Antibody Fv design against the sulfur reduction protein DsrE

The binder covered a patch of the sulfur reduction protein DsrE, from Pseudomonadota, where several helices ran out into short loops near the start of the chain. The surface was largely polar and rich in aspartate and glutamate. All structures and binding effects described here came from computational prediction, and none was measured.

Target sequence: MILFILNNQPYDGSDKTYNALRLIKNVHQKGEEVNVFLMSDAVDLAREATQKPDFYDYDLVAMLKALYDDGADLKVCGTCMARCGINKNQPYFSDDVKGTMDILGDWTIAATKVVTF

Starting Fv: VH: EVKLVESGPELKKPGETVKISCKASGFTFTYSASNWVKQAPGKGLKWMGWIDIGTGKPTYADDFKGRFAFSLETSASTAYLQINNLKNEDTATYFCARGKGRRSPLDYWGQGTTLTVSS VL: DIVMTQAPATLSVTPGDRVSLSCRASQSVYNYLYWYQQKSHESPRLLLKYIKLPESGIPSRFSGSGSGSDFTLTINSVEPEDVGMYYCQNYKNGPYTFGGGTKLEIK

The two are predicted to dock like this:
């Protein structure tokens, strides 16, 4: 399994999130199990309410959802969601995406490689 | 939820053909493969090979090259195992199994199809 | 082909015992080593993936250890419901071979 930790806010004017999602897809296409953990400002990437701005060419939320629906294992930092008030503005992709530091720790130890964006 | 349901038990004679089905529901994992696993009575698990869900390309373990064929019916989310020219040693339970990707562990197993081949 | 060797073939234990099941690969499989449980007349189920990562819903008494080519499944306190066959599997390269299995039984 390859673990991807995403930290950056989606649509922050950079390609960091877009490049992360492209790499995750490519690794998964090569047959490797991929696990994605969203932390910090990246937790917005898992919100159904997050919208693509008119100036951005790619729907990053739709890209993540496609990976999730195709078997990527996805968790979102629960503490980070609470601080941003996201728990008050449900829903997420799925009720099962809430992650913990214990889950992240187990994934980090089991992973062949860890990649951060 | 993700579920794999196999076709019912088969009773066959040597030289006949059998086709076992494995229907998937609750998921579409494009980069996964449908694995087939043989378990002869009182014996362990033997990996037979897989068929790539996205491409439909089968891969067979050496002992299963020849009389065995894997196929997909994508519109019905169904994988098939066909065994031609049946022999007594083909008597076994046949499982289908999948992971979330090709190199992923086998999270999901069918209930098994019991095949009996007798004269 | 990678040969997976499990020992012992049969393990008879008392409930509450701590037990260890051995799995050895003929060459390194890195962390592509999985453990399965098969109860009588049932399908196999995944217990541990990547040597030691438990599948969802697996009791905490199951743990895995080892590296490269030498691996151990440990059951801290055996329960009567743990009776069955235990298989390790190589998933590094095809053929994705299983070990011969270890039968766990009570008494």
């Amino acid at each position: 399994m390859i673990l991807f930790i995403l930290n950056n806010q989606p649509y922050d004017g950079s390609d960091k999130t877009y490049n992360a999602l492209r790499l995750i897809k490519n690794v998964h296409q090569k047959g490797e199990e991929v696990n994605v953990f969203l932390m910090s400002d990246a937790v917005d990437l898992a919100r159904e309410a997050t919208q693509k701005p008119d100036f951005y060419d790619y729907d990053l939320v739709a890209m993540l959802k496609a990976l999730y629906d195709d078997g990527a294992d996805l968790k979102v930092c629960g503490t980070c969601m609470a601080r941003c008030g996201i728990n008050k503005n449900q829903p997420y992709f799925s009720d099962d995406v809430k992650g913990t530091m214990d889950i992240l720790g187990d994934w980090t130890i089991a992973a062949t490689k860890v990649v951060t964006f | 939820e993700v579920k794999l349901v196999e076709s019912g038990p088969e009773l066959k004679k040597p030289g006949e053909t059998v086709k076992i089905s494995c229907k998937a529901s609750g998921f579409t994992f494009t980069y996964s493969a449908s694995n087939w696993v043989k378990q002869a009575p009182g014996k362990g698990l033997k990996w037979m090979g897989w068929i790539d869900i996205g491409t439909g390309k089968p891969t067979y373990a050496d002992d299963f090259k020849g009389r065995f064929a894997f196929s997909l019916e994508t519109s019905a989310s169904t994988a098939y195992l066909q065994i031609n020219n049946l022999k007594n040693e083909d008597t076994a339970t046949y499982f289908c199994a999948r992971g979330k990707g090709r190199r992923s562990p086998l999270d999901y197993w069918g209930q098994g199809t019991t095949l009996t081949v007798s004269s | 082909d990678i040969v997976m060797t499990q020992a012992p073939a049969t393990l008879s234990v008392t409930p509450g015992d701590r037990v260890s099941l051995s799995c050895r690969a003929s060459q390194s499989v890195y962390n592509y080593l999985y453990w399965y449980q098969q109860k009588s007349h049932e399908s196999p189920r995944l217990l541990l993936k990547y040597i030691k990562l438990p599948e969802s819903g697996i009791p905490s008494r199951f743990s895995g250890s080892g590296s490269g080519s030498d691996f151990t499944l440990t059951i801290n306190s055996v329960e009567p419901e743990d009776v069955g066959m235990y298989y390790c599997q190589n998933y590094k390269n095809g053929p994705y071979t299983f070990g011969g299995g270890t039968k766990l039984e009570i008494k």

Heavy and light chain residues carry the prefixes H: and L:, and residues without a prefix belong to the target. Numbering is sequential along each chain. Each trial was made on the best design so far, the incumbent, and compared with it. The first incumbent was the starting Fv, which had no reliable placement on the target.

Trial 1 combined H:Y31->R/L:Y32->L/L:Y50->R, replacing three CDR tyrosines whose contacts could not be assigned. The set was predicted to impair binding and was dropped. The variant had no dependable pose either, so no structural reason could be given.

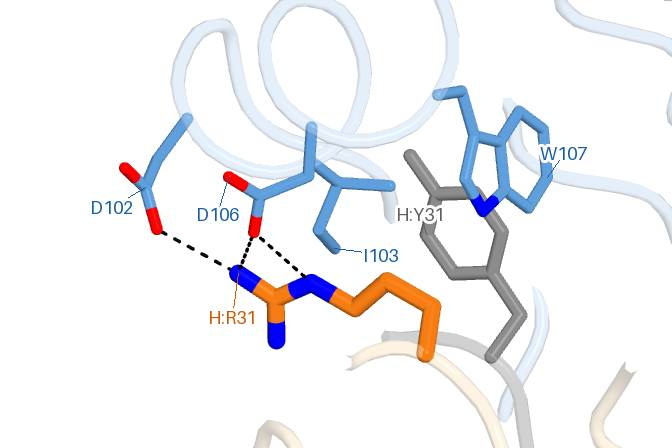
H:Y31->R near D102, I103, D106 and W107, with the old binder laid onto the new pose, the old side chain gray, the new one orange and target residues blue. The close-ups each come from a single predicted structure, whose polar contacts are dashed; the text goes by what most predictions agree on, which may be fewer bonds.

Trial 2 made H:R102->L in CDR-H3, where the arginine likewise had no assignable partner. This was computed to be unfavorable, and the starting Fv stayed. Placement remained uncertain, leaving the result unexplained.

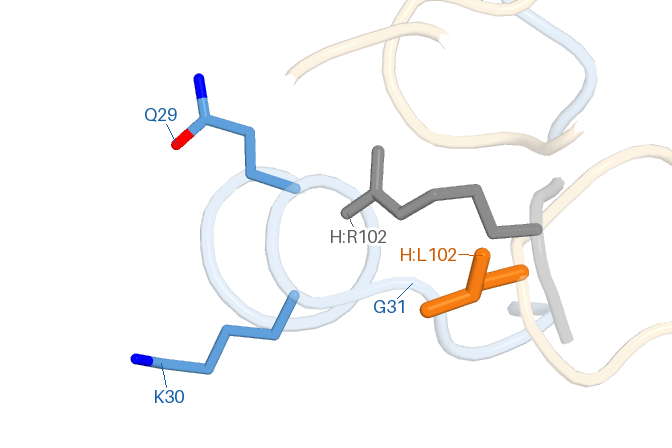
H:R102->L beside Q29, K30 and G31.

Trial 3 introduced L:K52->F in CDR-L2, again with no known contacts for the old residue. The mutation was predicted to improve binding and was kept. The Fv now had a defined pose, with L:F52 resting against D106, I109 and A110. The ring probably suited the small nonpolar patch at this helix end better than a flexible, charged lysine did.

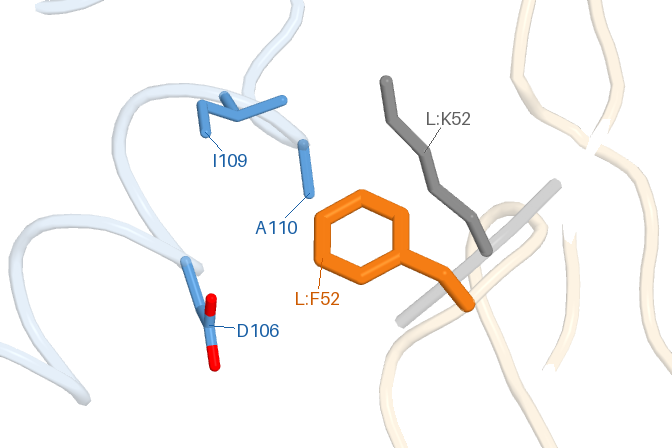
L:K52->F with D106, I109 and A110.

Trial 4 tested H:R103->K. The arginine formed a salt bridge with E32 and a backbone-to-backbone hydrogen bond with G31. The swap was predicted to destabilize the complex severely and was discarded. The variant could not be placed with confidence. Lysine kept the charge but lacked arginine's reach and forked hydrogen-bonding head, which may have mattered in this particular sequence background.

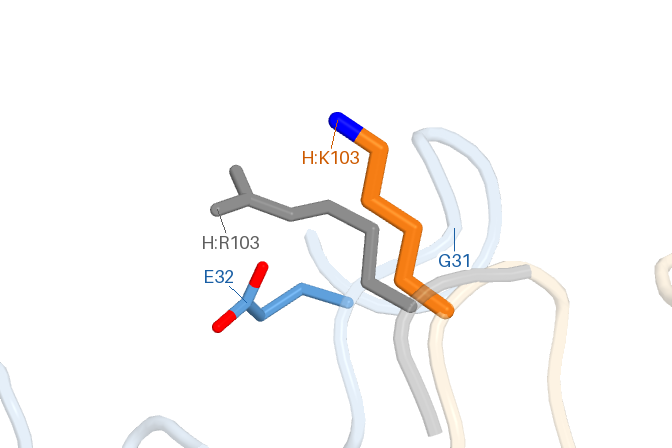
H:R103->K near G31 and E32, with the variant laid onto the earlier pose.

Trial 5 applied H:Y31->R/H:R102->M/L:N31->D. H:Y31 lay against H28 and Q29 and hydrogen-bonded to Q29. H:R102 bonded to the backbone of Q29, K30 and G31, and L:N31 to that of A110. Together the mutations were predicted to diminish binding greatly, so the incumbent stood. No clear pose remained. Disturbing three hydrogen-bonding positions was a plausible cause, although their effects could not be separated.

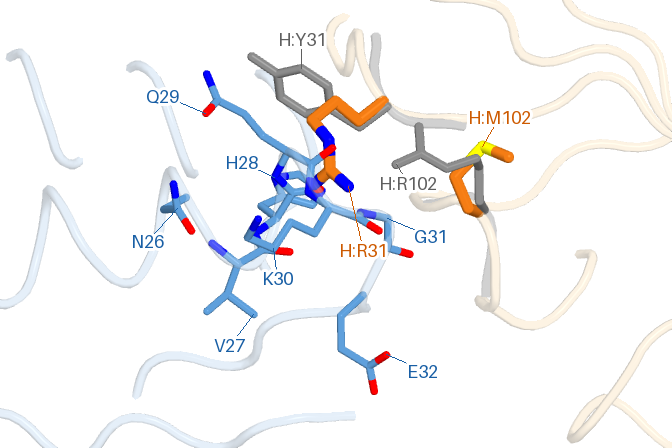
H:Y31->R/H:R102->M superimposed on the earlier pose, alongside target residues N26 to E32.

Trial 6 comprised H:F27->P/H:Y31->F/L:F52->D. H:F27 contacted D69 and D70, H:Y31 engaged H28 and Q29, and L:F52 covered D106, I109 and A110. The combination was computed to be highly unfavorable and was set aside. The pose again became uncertain. Possible causes included the loss of two rings, removal of the tyrosine hydroxyl, and a new negative charge facing D106.

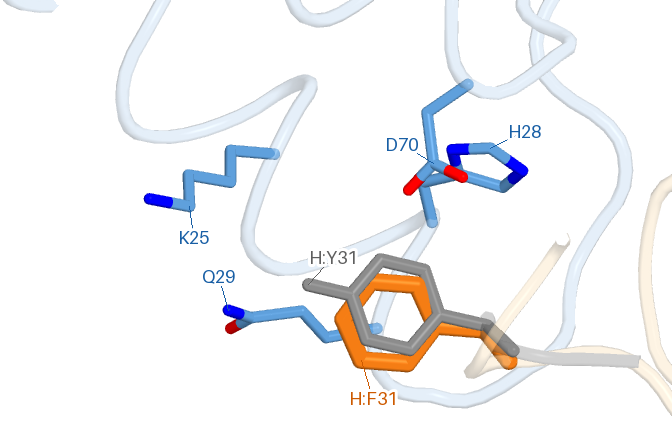
H:Y31->F overlaid on the earlier pose, with K25, H28, Q29 and D70.

Trial 7 paired H:D52->A/H:D107->E, in CDR-H2 and CDR-H3. Neither aspartate touched the target consistently. The pair was predicted to impair binding sharply and was not kept. The variant lacked a reliable placement, which the contacts did not explain.

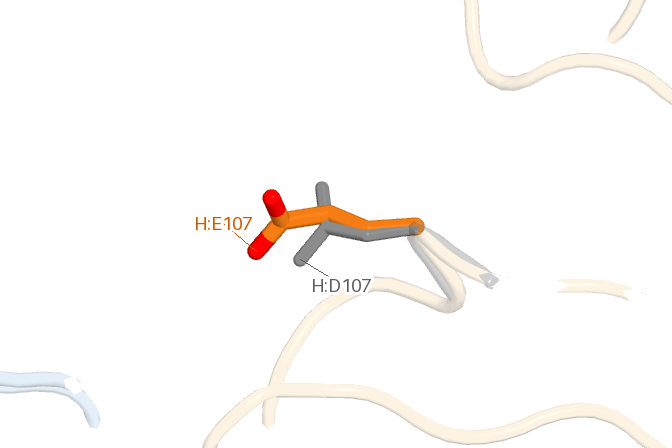
H:D107->E laid onto the earlier pose, with no target residue close enough to draw.

Trial 8 changed CDR-H3 with H:G101->A/H:R102->L/H:S104->A. The glycine grazed G31 and the serine grazed E33, while the arginine bonded to the backbone from Q29 to G31. These mutations were predicted to stabilize the complex, and the variant became the incumbent. Both alanines now packed against E33, and H:L102 lay on G31 without the arginine's hydrogen bonds. Closer packing may have outweighed those bonds. The leucine had been computed to be unfavorable alone in the starting Fv, and its own contribution here was unknown.

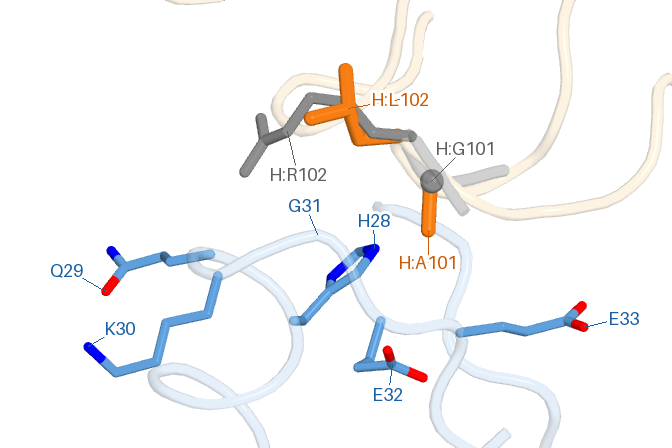
H:G101->A/H:R102->L along the target segment from H28 to E33.

Trial 9 made H:F29->Y/H:D52->A/L:E55->L. H:F29 sat against D70 and G71, and the other two residues had no lasting target contact. The set was predicted to boost binding and was carried forward. H:Y29 kept the same partners, and the other two positions still had none, so the contacts offered no explanation. Removing two negative charges might have eased the approach to an acidic surface, but H:D52->A had also been part of the rejected pair in trial 7, so any such benefit depended on context.

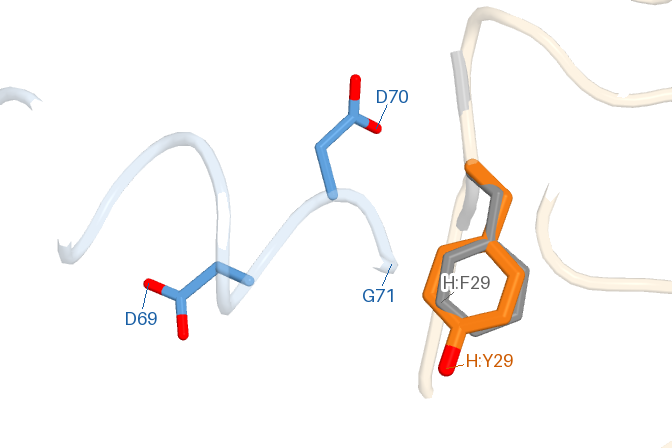
H:F29->Y next to D69, D70 and G71.

Trial 10 tested H:D107->E/L:P54->R, at two positions without steady target contacts. The pair was computed to be favorable and joined the incumbent. Neither new side chain settled on the target, but L:Y32 gained packing against E32, suggesting an indirect adjustment of the loops. Both mutations from trial 7 had now been accepted in other company.

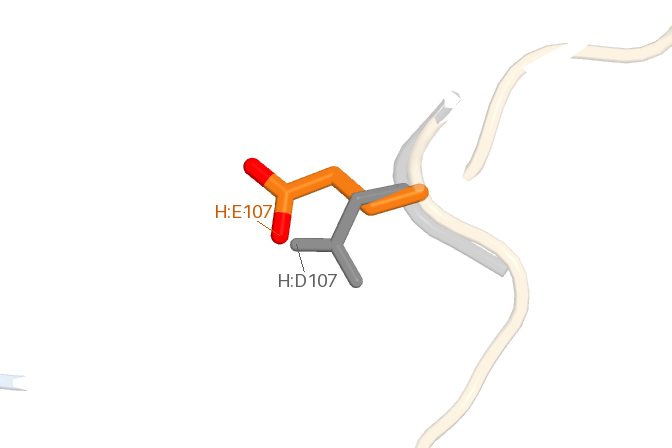
H:D107->E, with no target residue within drawing distance.

Trial 11 introduced H:A101->G/H:A104->S, restoring the starting residues in place of the two alanines that rested on E33. The reversion was predicted to destabilize the complex greatly, and the alanines stayed. H:G101 only brushed H28, and H:S104 only brushed G31 and E33. The backbone hydrogen bond between H:K100 and H28 and the salt bridge between H:R103 and E32 also disappeared. Because H:L102 was unchanged, this trial isolated the alanines as a pair. Their methyl groups probably both supplied packing and held the loop in a shape that positioned its neighbors.

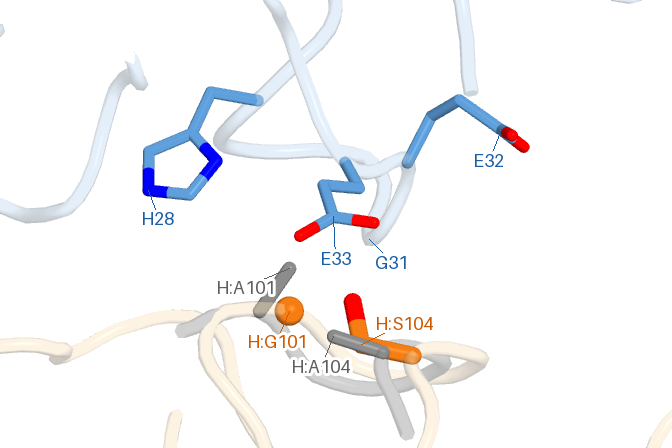
H:A101->G/H:A104->S with H28, G31, E32 and E33.

Trial 12 combined H:Y31->G/H:R103->S/L:N31->D/L:F52->K. H:Y31 touched H28, Q29 and D70, while H:R103 bonded to the backbone of K30 and G31 and paired with E32. L:N31 bonded to the backbone of A110, and L:F52 covered D106, I109 and A110. The four were predicted to diminish binding by a wide margin and were rejected. No trustworthy pose was left, probably because contacts had been stripped from several parts of the site at once.

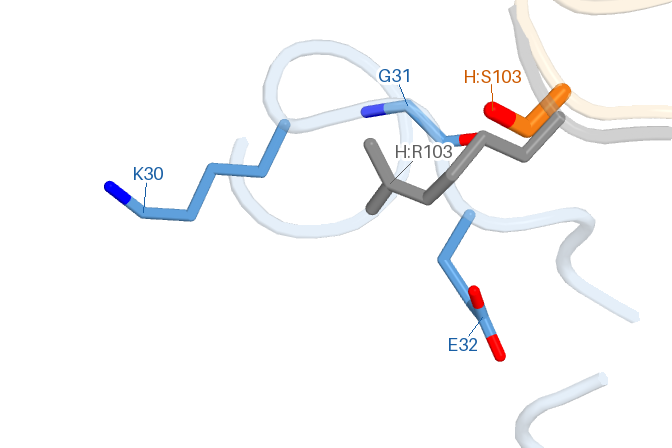
H:R103->S superimposed on the earlier pose, near K30, G31 and E32.

Trial 13 applied H:K57->E/H:R103->K/L:Y30->E/L:Y91->N. H:R103 still engaged K30, G31 and E32, and L:Y30 leaned on T112, whereas H:K57 and L:Y91 had no regular partners. The set was predicted to improve binding and gave the next incumbent. H:K103 retained only the backbone-to-backbone bond with G31, L:E30 scarcely reached T112, and the other two positions still made no steady contact. These sparser contacts did not account for the gain. The contrast with trial 4 suggested that the need for arginine and its salt bridge depended on the rest of the Fv, without showing that lysine itself helped.

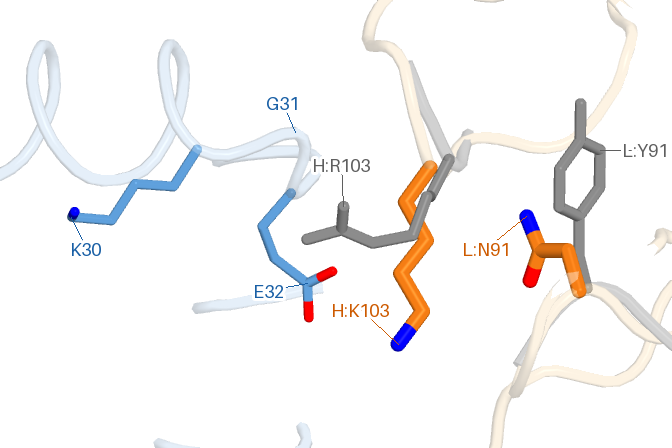
H:R103->K/L:Y91->N with K30, G31 and E32.

Trial 14 made H:P105->H, replacing a proline in marginal contact with E33. The mutation was computed to be unfavorable, so the proline remained. The histidine also only skimmed E33. Elsewhere, L:Y32 traded its hydrogen bond to T112 for packing, and L:L53 lost its contact with W107. A bulkier residue with a freer backbone may have shifted the way the light chain met the target.

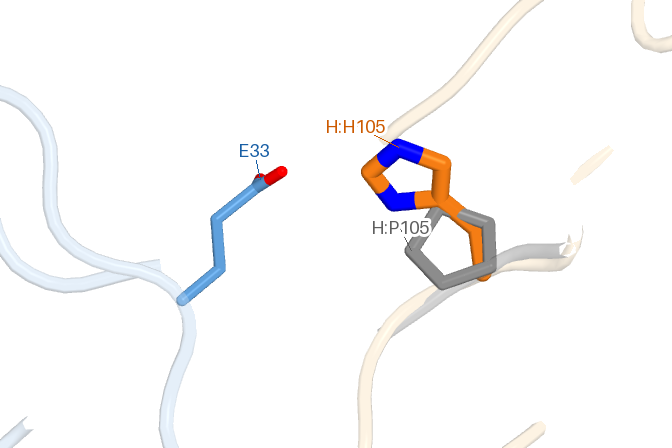
H:P105->H beside E33.

Trial 15 tested H:A104->P, at an alanine that packed against E33. Proline was predicted to impair binding and was not adopted. H:P104 made no persistent target contact, and its neighbor H:P105 lay against E33 instead. Consecutive prolines probably altered the path of the loop. Of serine, alanine and proline at this position, only alanine had packed firmly on the target.

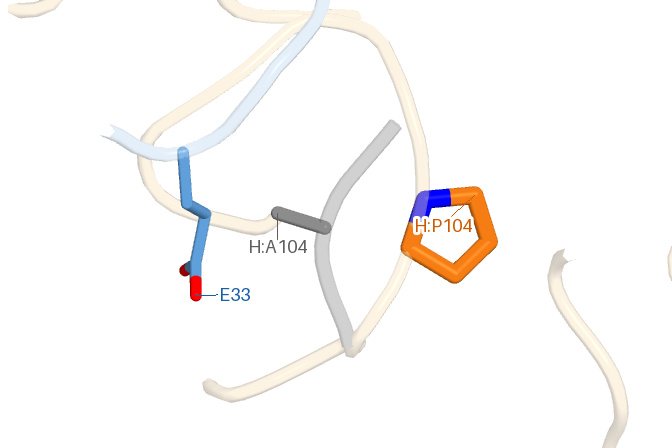
H:A104->P beside E33.

The best design overall was the one from trial 13, and its accumulated mutations were predicted to improve binding greatly over the start. It carried H:F29->Y/H:D52->A/H:K57->E/H:G101->A/H:R102->L/H:R103->K/H:S104->A/H:D107->E and L:Y30->E/L:K52->F/L:P54->R/L:E55->L/L:Y91->N.

Final Fv: VH: EVKLVESGPELKKPGETVKISCKASGFTYTYSASNWVKQAPGKGLKWMGWIAIGTGEPTYADDFKGRFAFSLETSASTAYLQINNLKNEDTATYFCARGKALKAPLEYWGQGTTLTVSS VL: DIVMTQAPATLSVTPGDRVSLSCRASQSVENYLYWYQQKSHESPRLLLKYIFLRLSGIPSRFSGSGSGSDFTLTINSVEPEDVGMYYCQNNKNGPYTFGGGTKLEIK

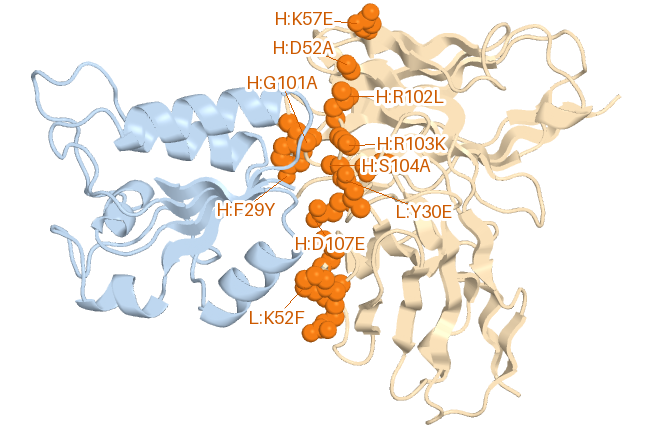
The whole final complex, with the target pale blue, the binder pale orange and side chains that differ from the start as orange spheres.

On the light chain, the predictions favored an aromatic ring at L:52 against D106, I109 and A110, the one gain traced to a single mutation, with nonpolar L:L53 beside it on W107. Polar residues met the neighboring loops: L:N31 bonded to the A110 backbone, L:Y32 to E32 and T112, and L:Y50 to E33, which also formed a salt bridge with L:K49.

On the heavy chain, they favored alanines at H:101 and H:104 against E33, within a CDR-H3 held by backbone hydrogen bonds from H:K100 to H28 and from H:103 to G31. Every incumbent had a long, basic side chain at H:103. In CDR-H1, the favored arrangement placed a ring at H:29 over D70 and G71, threonines at H:28 and H:30 bonding to D69 and D70, and a tyrosine at H:31 on H28 and Q29, although none of these was tested alone.

The predictions argued against charged residues at L:52, the glycine and serine pair at H:101 and H:104, proline at H:104, histidine at H:105, and sets of mutations that removed several aromatic or hydrogen-bonding contacts across the site. Mutations at H:52, H:102, H:103 and H:107 appeared in both accepted and rejected designs, so their predicted value had to be judged within each sequence.